Scientist: What surface does this nanobody cover on the cyclophilin-like domain-containing protein from Jiangella?

Target: MTTLRITIDGVTAVAELKDAAAPNGVAAVLAALPLQTRVVHASRSGNCAVVHDGALRDEAAGIEGQVSMYYPGMVAYDPVRGYLVLAYGQGQARSTTGTHWVTYLGDVVDNAAELAAKLQDTRDRGALDVLIEQGE

Starting nanobody: QVQLVESGGGLVQAGGSLRLSCAASGSTFNILMKGWYRQAPGKQRELVATINRDGSTHYADSVKGRFTISRDNAKNTVYLQMNSLKPEDTAVYYCRHKKRVPGDSESYWGQGTQVTVSS

Structure prediction before any mutation:
Amino acid sequence: MTTLRITIDGVTAVAELKDAAAPNGVAAVLAALPLQTRVVHASRSGNCAVVHDGALRDEAAGIEGQVSMYYPGMVAYDPVRGYLVLAYGQGQARSTTGTHWVTYLGDVVDNAAELAAKLQDTRDRGALDVLIEQGE
Amino acid sequence: QVQLVESGGGLVQAGGSLRLSCAASGSTFNILMKGWYRQAPGKQRELVATINRDGSTHYADSVKGRFTISRDNAKNTVYLQMNSLKPEDTAVYYCRHKKRVPGDSESYWGQGTQVTVSS
Repeated sequence: MTTLRITIDGVTAVAELKDAAAPNGVAAVLAALPLQTRVVHASRSGNCAVVHDGALRDEAAGIEGQVSMYYPGMVAYDPVRGYLVLAYGQGQARSTTGTHWVTYLGDVVDNAAELAAKLQDTRDRGALDVLIEQGE
Repeated sequence: QVQLVESGGGLVQAGGSLRLSCAASGSTFNILMKGWYRQAPGKQRELVATINRDGSTHYADSVKGRFTISRDNAKNTVYLQMNSLKPEDTAVYYCRHKKRVPGDSESYWGQGTQVTVSS
């Protein structure tokens, strides 16, 4: 079972990743870890925040289990743009050119409410520091 | 620049074994991940196995228990040991290194080596 540990402002949550459904996306994200960077509100996408880093770019990953809509606790991955998407409510994968496909990478399974509150804070506080590590 | 050369492919009977090698030359600084991918005719390239900087490994479900990725850092070489081969393992196998560069990352690929598993 591949997991991520996601830490923002002392709150640590765990996400389970879809090894079987999104093997390329899982491998691509794990290769970027540990990742100490920023998480920001996704201004075009509804109730989600994104972690953007060049280490997350990976066009060899492709889009697996194509989705364009988000639900609370969903983790999505955009290998073209290098985004890890952390949804805390309803949203959609949207850029300046409209809706696009992303990979359904996994779900937050531990401490989800506390993480969602921190992700929601990005609407008012701007970018927050985030640490993403492979889980045990 | 990183240059990758695969070797060890060939024709093998079902149930047999092969060991692929990927020798790297050039700058191997800041390599995030090394991996093996494969592509059968008419199909999308797919992950086989990866080994990250810290030595952790990840495998596609279709090869778990049969394939093993390993490395020899002194030789800048990555290996794929393939056991209990099946006809569905037939593909061109590619070695990949993913390198961290300022503000981005880059992938380097070998030329590929053919693996053919006859029934």

Colleague: It covers a mostly nonpolar helix bearing target P23, A27 and A31, and a charged stretch around target R57 and D58. Every structure and binding outcome here comes from prediction, not measurement. Numbering is sequential along each chain, without an antibody scheme.

Scientist: What happens with binder replacements L32S, T50I and R100P?

Colleague: L32 grazes target A31 and A55, T50 grazes target A27, and R100 forms a salt bridge with target D53. This step is predicted to bind far more weakly than the start. I50 packs against target A27, but binder H58 loses that contact, and the bridge disappears. Proline may distort CDR3, though no replacement is isolated.

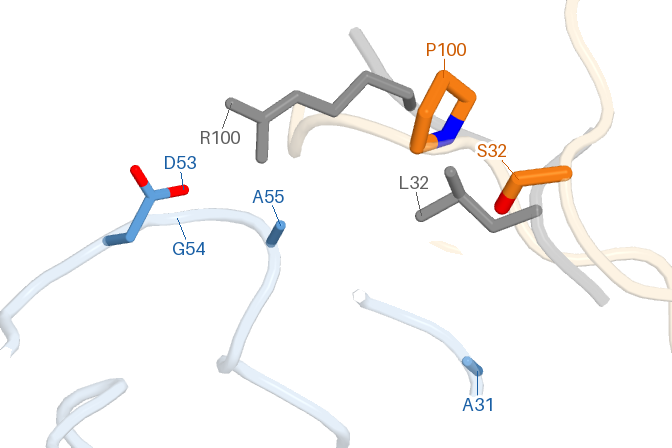
R100P and L32S near target A31, D53 and A55, with old side chains gray, new ones orange and target residues blue. Only one of the repeated predictions is pictured each time, with dashes for its possible hydrogen bonds; the text goes by what most predictions agree on, which may be fewer bonds.

Scientist: And S56W with R96V?

Colleague: S56 brushes target Q134, while R96 pairs with target D58. The predicted loss is large, and no reliable pose emerges. Either the missing charge pair or tryptophan's bulk could be responsible.

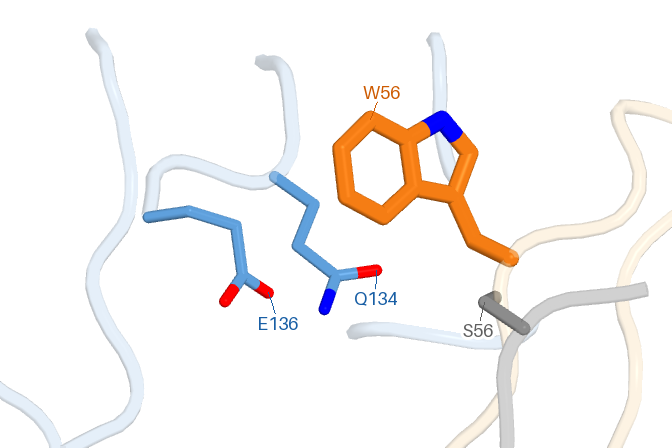
S56W near target Q134 and E136.

Scientist: What about N52D and S56L?

Colleague: N52 lightly touches target L30 and A31, as S56 does target Q134. The pair underperforms badly in silico. D52 holds no stable contact, and L56 only skims target Q134. A negative charge may be costly beside the nonpolar helix.

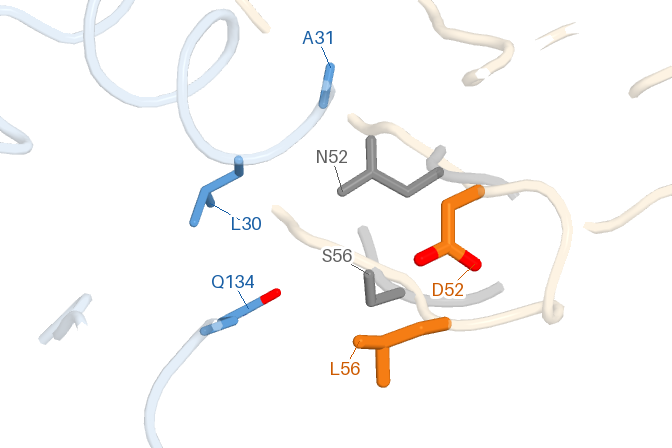
N52D and S56L near target L30, A31 and Q134.

Scientist: How do K98M and D104N fare?

Colleague: K98 bridges to target D58 and hydrogen-bonds to the backbone of target A55 and R57. D104 pairs with target R57. Predicted binding is much weaker, with no dependable placement. Methionine cannot make lysine's polar bonds, a plausible cause, although both charges go together.

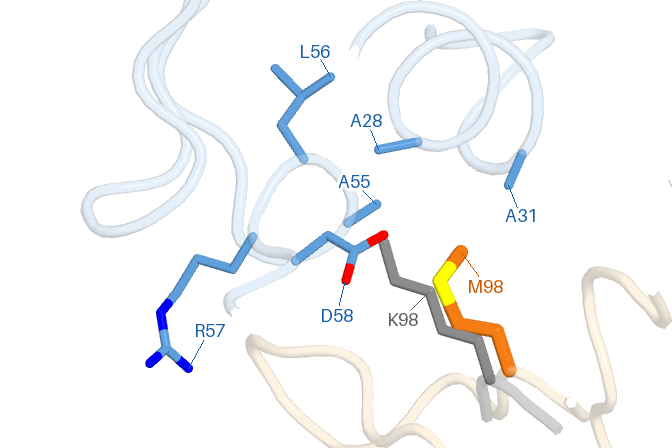
K98M near target A55, R57 and D58.

Scientist: And R96P with K98T?

Colleague: Both original side chains pair with target D58. This is a large predicted loss, and the pose is uncertain. The acidic site presumably needs positive partners, and proline may also disturb the binder's backbone.

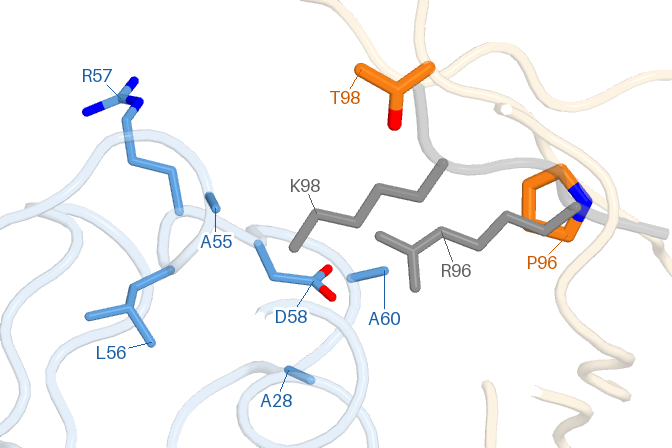
K98T and R96P laid onto the earlier design's pose, near target A55, R57 and D58.

Scientist: What do R100Y, G103I and D104N do?

Colleague: R100 and D104 bridge to target D53 and R57 respectively, and G103 grazes target G54. Predicted binding is about unchanged, so the start remains the running best. Y100 rests on target A55, I103 makes only glancing contacts, and N104 packs against and hydrogen-bonds to target R57. Both bridges seem replaceable, which casts suspicion on K98M in the earlier step.

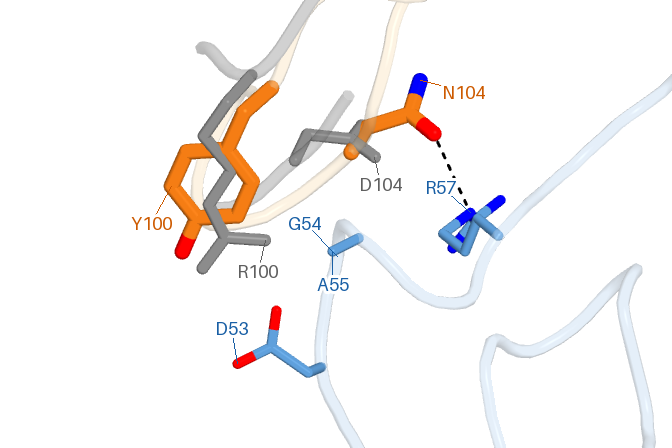
R100Y and D104N near target D53, A55 and R57.

Scientist: What about F29S with S56L?

Colleague: F29 has no lasting contact, and S56 brushes target Q134. This design is predicted to bind more tightly and becomes the running best. S29 stays unengaged, L56 packs against target Q134, and binder R53 gains a hydrogen bond to the backbone of target P34. Leucine's larger surface may help, making N52D the likelier problem in its earlier pairing.

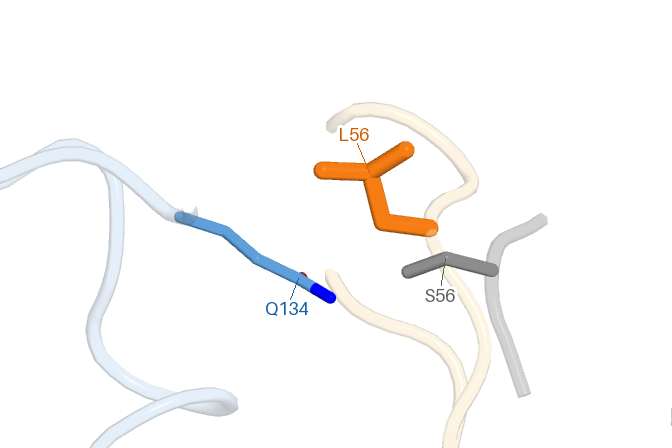
S56L near target Q134.

Scientist: From there, what about R53S, H58Y and P102R?

Colleague: R53 makes that backbone bond, H58 lies against target A27 and L30, and P102 has no regular partner. The step brings a predicted gain, and all three replacements carry forward. Y58 hydrogen-bonds to target D19 and packs across target D19, P23, V26, A27 and L30, while S53 and R102 make no stable contact. Binder N52 gains a bond to the backbone of target L30, and binder L56 packs against that residue. Tyrosine plausibly contributes by covering the helix with its ring while its hydroxyl reaches the acid.

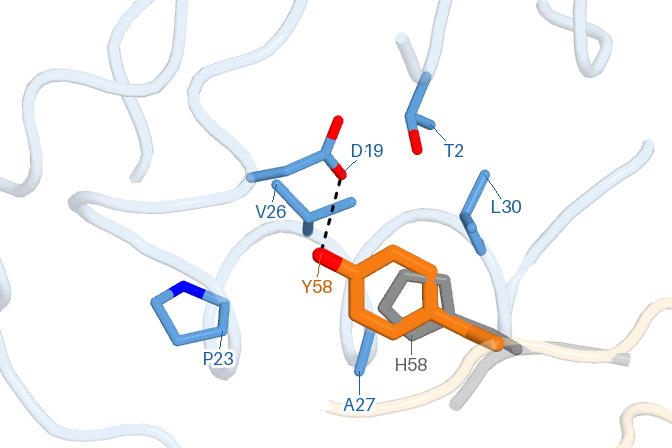
H58Y near target D19, P23, V26, A27 and L30.

Scientist: And T50N with Y58N?

Colleague: T50 skims target A27, and Y58 covers that helical patch. The variant falls far below the running best in predicted binding. N50 bonds to the backbone of target A27, but N58 keeps only its packing on that alanine. One new hydrogen bond probably cannot repay the lost coverage.

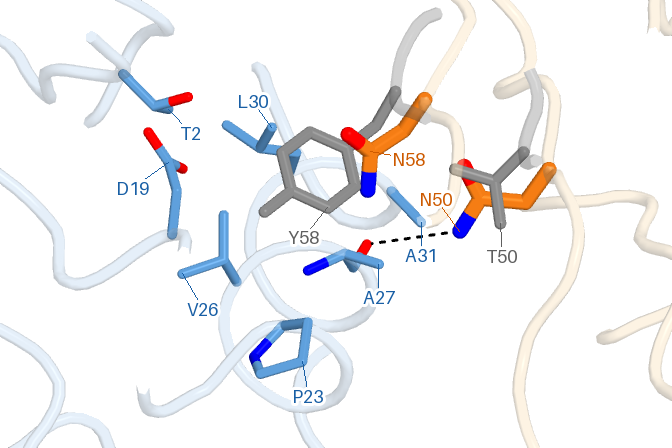
Y58N and T50N near target D19, A27 and L30.

Scientist: How about T50S, L56A and R100Y?

Colleague: T50 grazes target A27, L56 packs against target L30 and Q134, and R100 bridges to target D53 while resting on target A55. This underperforms in silico. S50 still grazes, Y100 lies on target G54 and A55, and A56 loses contact. Since R100Y appeared in a neutral step, shortening the leucine seems the likelier cost.

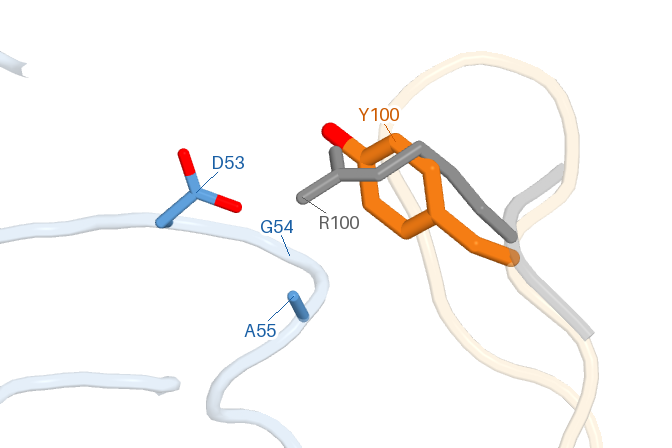
R100Y near target D53, G54 and A55.

Scientist: What happens with T50G, Y58L and K98S?

Colleague: T50 lightly meets target A27, Y58 spans the helix, and K98 holds target D58 and nearby backbone. Binding is predicted to be far weaker, with no trustworthy pose. The step probably undermines both patches at once.

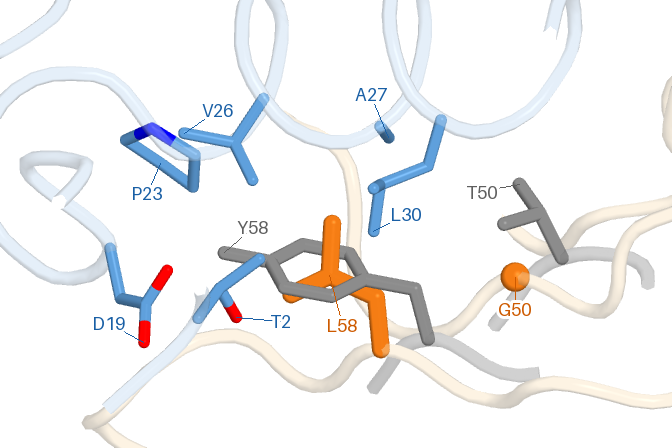
Y58L and T50G near target D19, P23 and A27.

Scientist: And D54V, R100L and S107D?

Colleague: D54 brushes target L33 and P34, R100 contacts target D53 and A55, and S107 has no consistent partner. This outperforms the running best in silico and takes its place. V54 packs against target P34 and L100 against target A55, so nonpolar contact may outweigh the lost bridge. D107 sits near the like-charged target D58, which does not explain a gain.

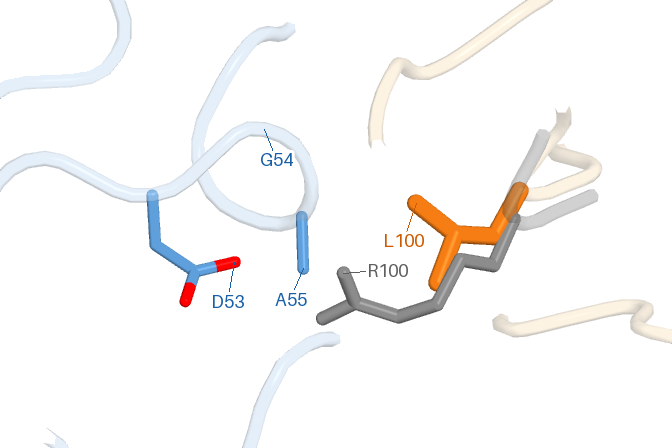
R100L near target D53, G54 and A55.

Scientist: What do R96K and D104Y do?

Colleague: R96 bridges to target D58, and D104 both packs against and bridges to target R57. A large predicted loss follows. K96 only grazes target D58 and A60, and Y104 keeps the packing without the bridge. Lysine may lack arginine's reach, though the tyrosine could also be at fault.

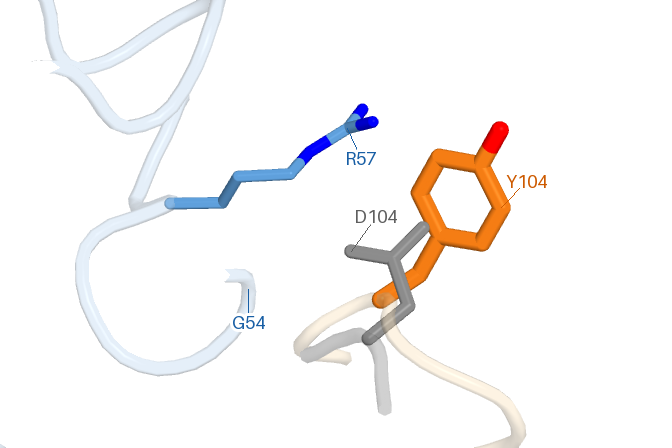
D104Y near target G54 and R57.

Scientist: What about T28I, L56R and Y58H?

Colleague: T28 has no stable contact, L56 lies on target L30 and Q134, and Y58 covers the helix and target D19. The design is predicted to bind much more weakly. I28 remains unengaged. R56 keeps target Q134 and bonds to the backbone of target G135, but leaves target L30. H58 retains only target A27 and L30. Reduced helix coverage is the likely cost.

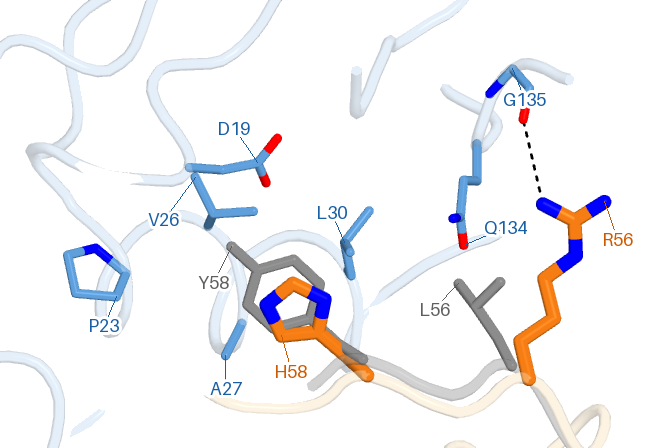
Y58H and L56R near target D19, L30, Q134 and G135.

Scientist: And Y58I with R96V?

Colleague: Y58 spans the helical patch, and R96 pairs with target D58. The variant underperforms by a wide margin in silico and cannot be placed with confidence. These branched, nonpolar side chains presumably replace neither the ring's coverage nor the salt bridge.

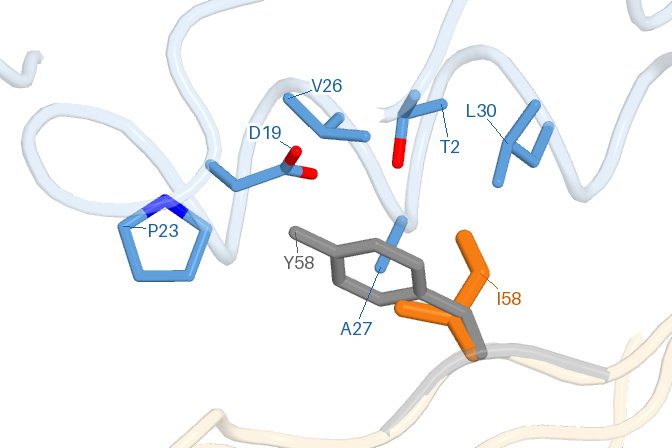
Y58I laid onto the earlier design's pose, near target D19, V26 and L30.

Scientist: Which design is best overall?

Colleague: The one carrying F29S, R53S, D54V, S56L, H58Y, R100L, P102R and S107D. It is predicted to bind far more tightly than the start, with a confidently modelled interface.

Its sequence: QVQLVESGGGLVQAGGSLRLSCAASGSTSNILMKGWYRQAPGKQRELVATINSVGLTYYADSVKGRFTISRDNAKNTVYLQMNSLKPEDTAVYYCRHKKLVRGDSEDYWGQGTQVTVSS

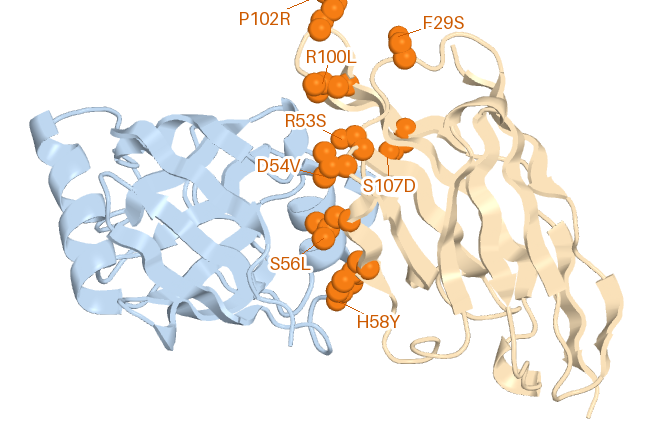
The final complex, with the target pale blue, the binder pale orange and side chains that differ from the start as orange spheres.

Scientist: So what does this target want from a binder?

Colleague: The replacements come in groups, so individual roles are inferred. The predictions favor tyrosine at binder position 58, covering the helix and bonding to target D19, together with binder R96 and K98 facing target D58. Around these, they favor moderate nonpolar side chains at binder positions 54, 56 and 100, neutral N52 bonding to the target's backbone, and aspartate or perhaps asparagine at binder 104 beside target R57. They disfavor smaller side chains at binder 58, probably an acid at 52, and giving up R96 or K98: every step that replaces either brings a large predicted loss, even the one that keeps the positive charge.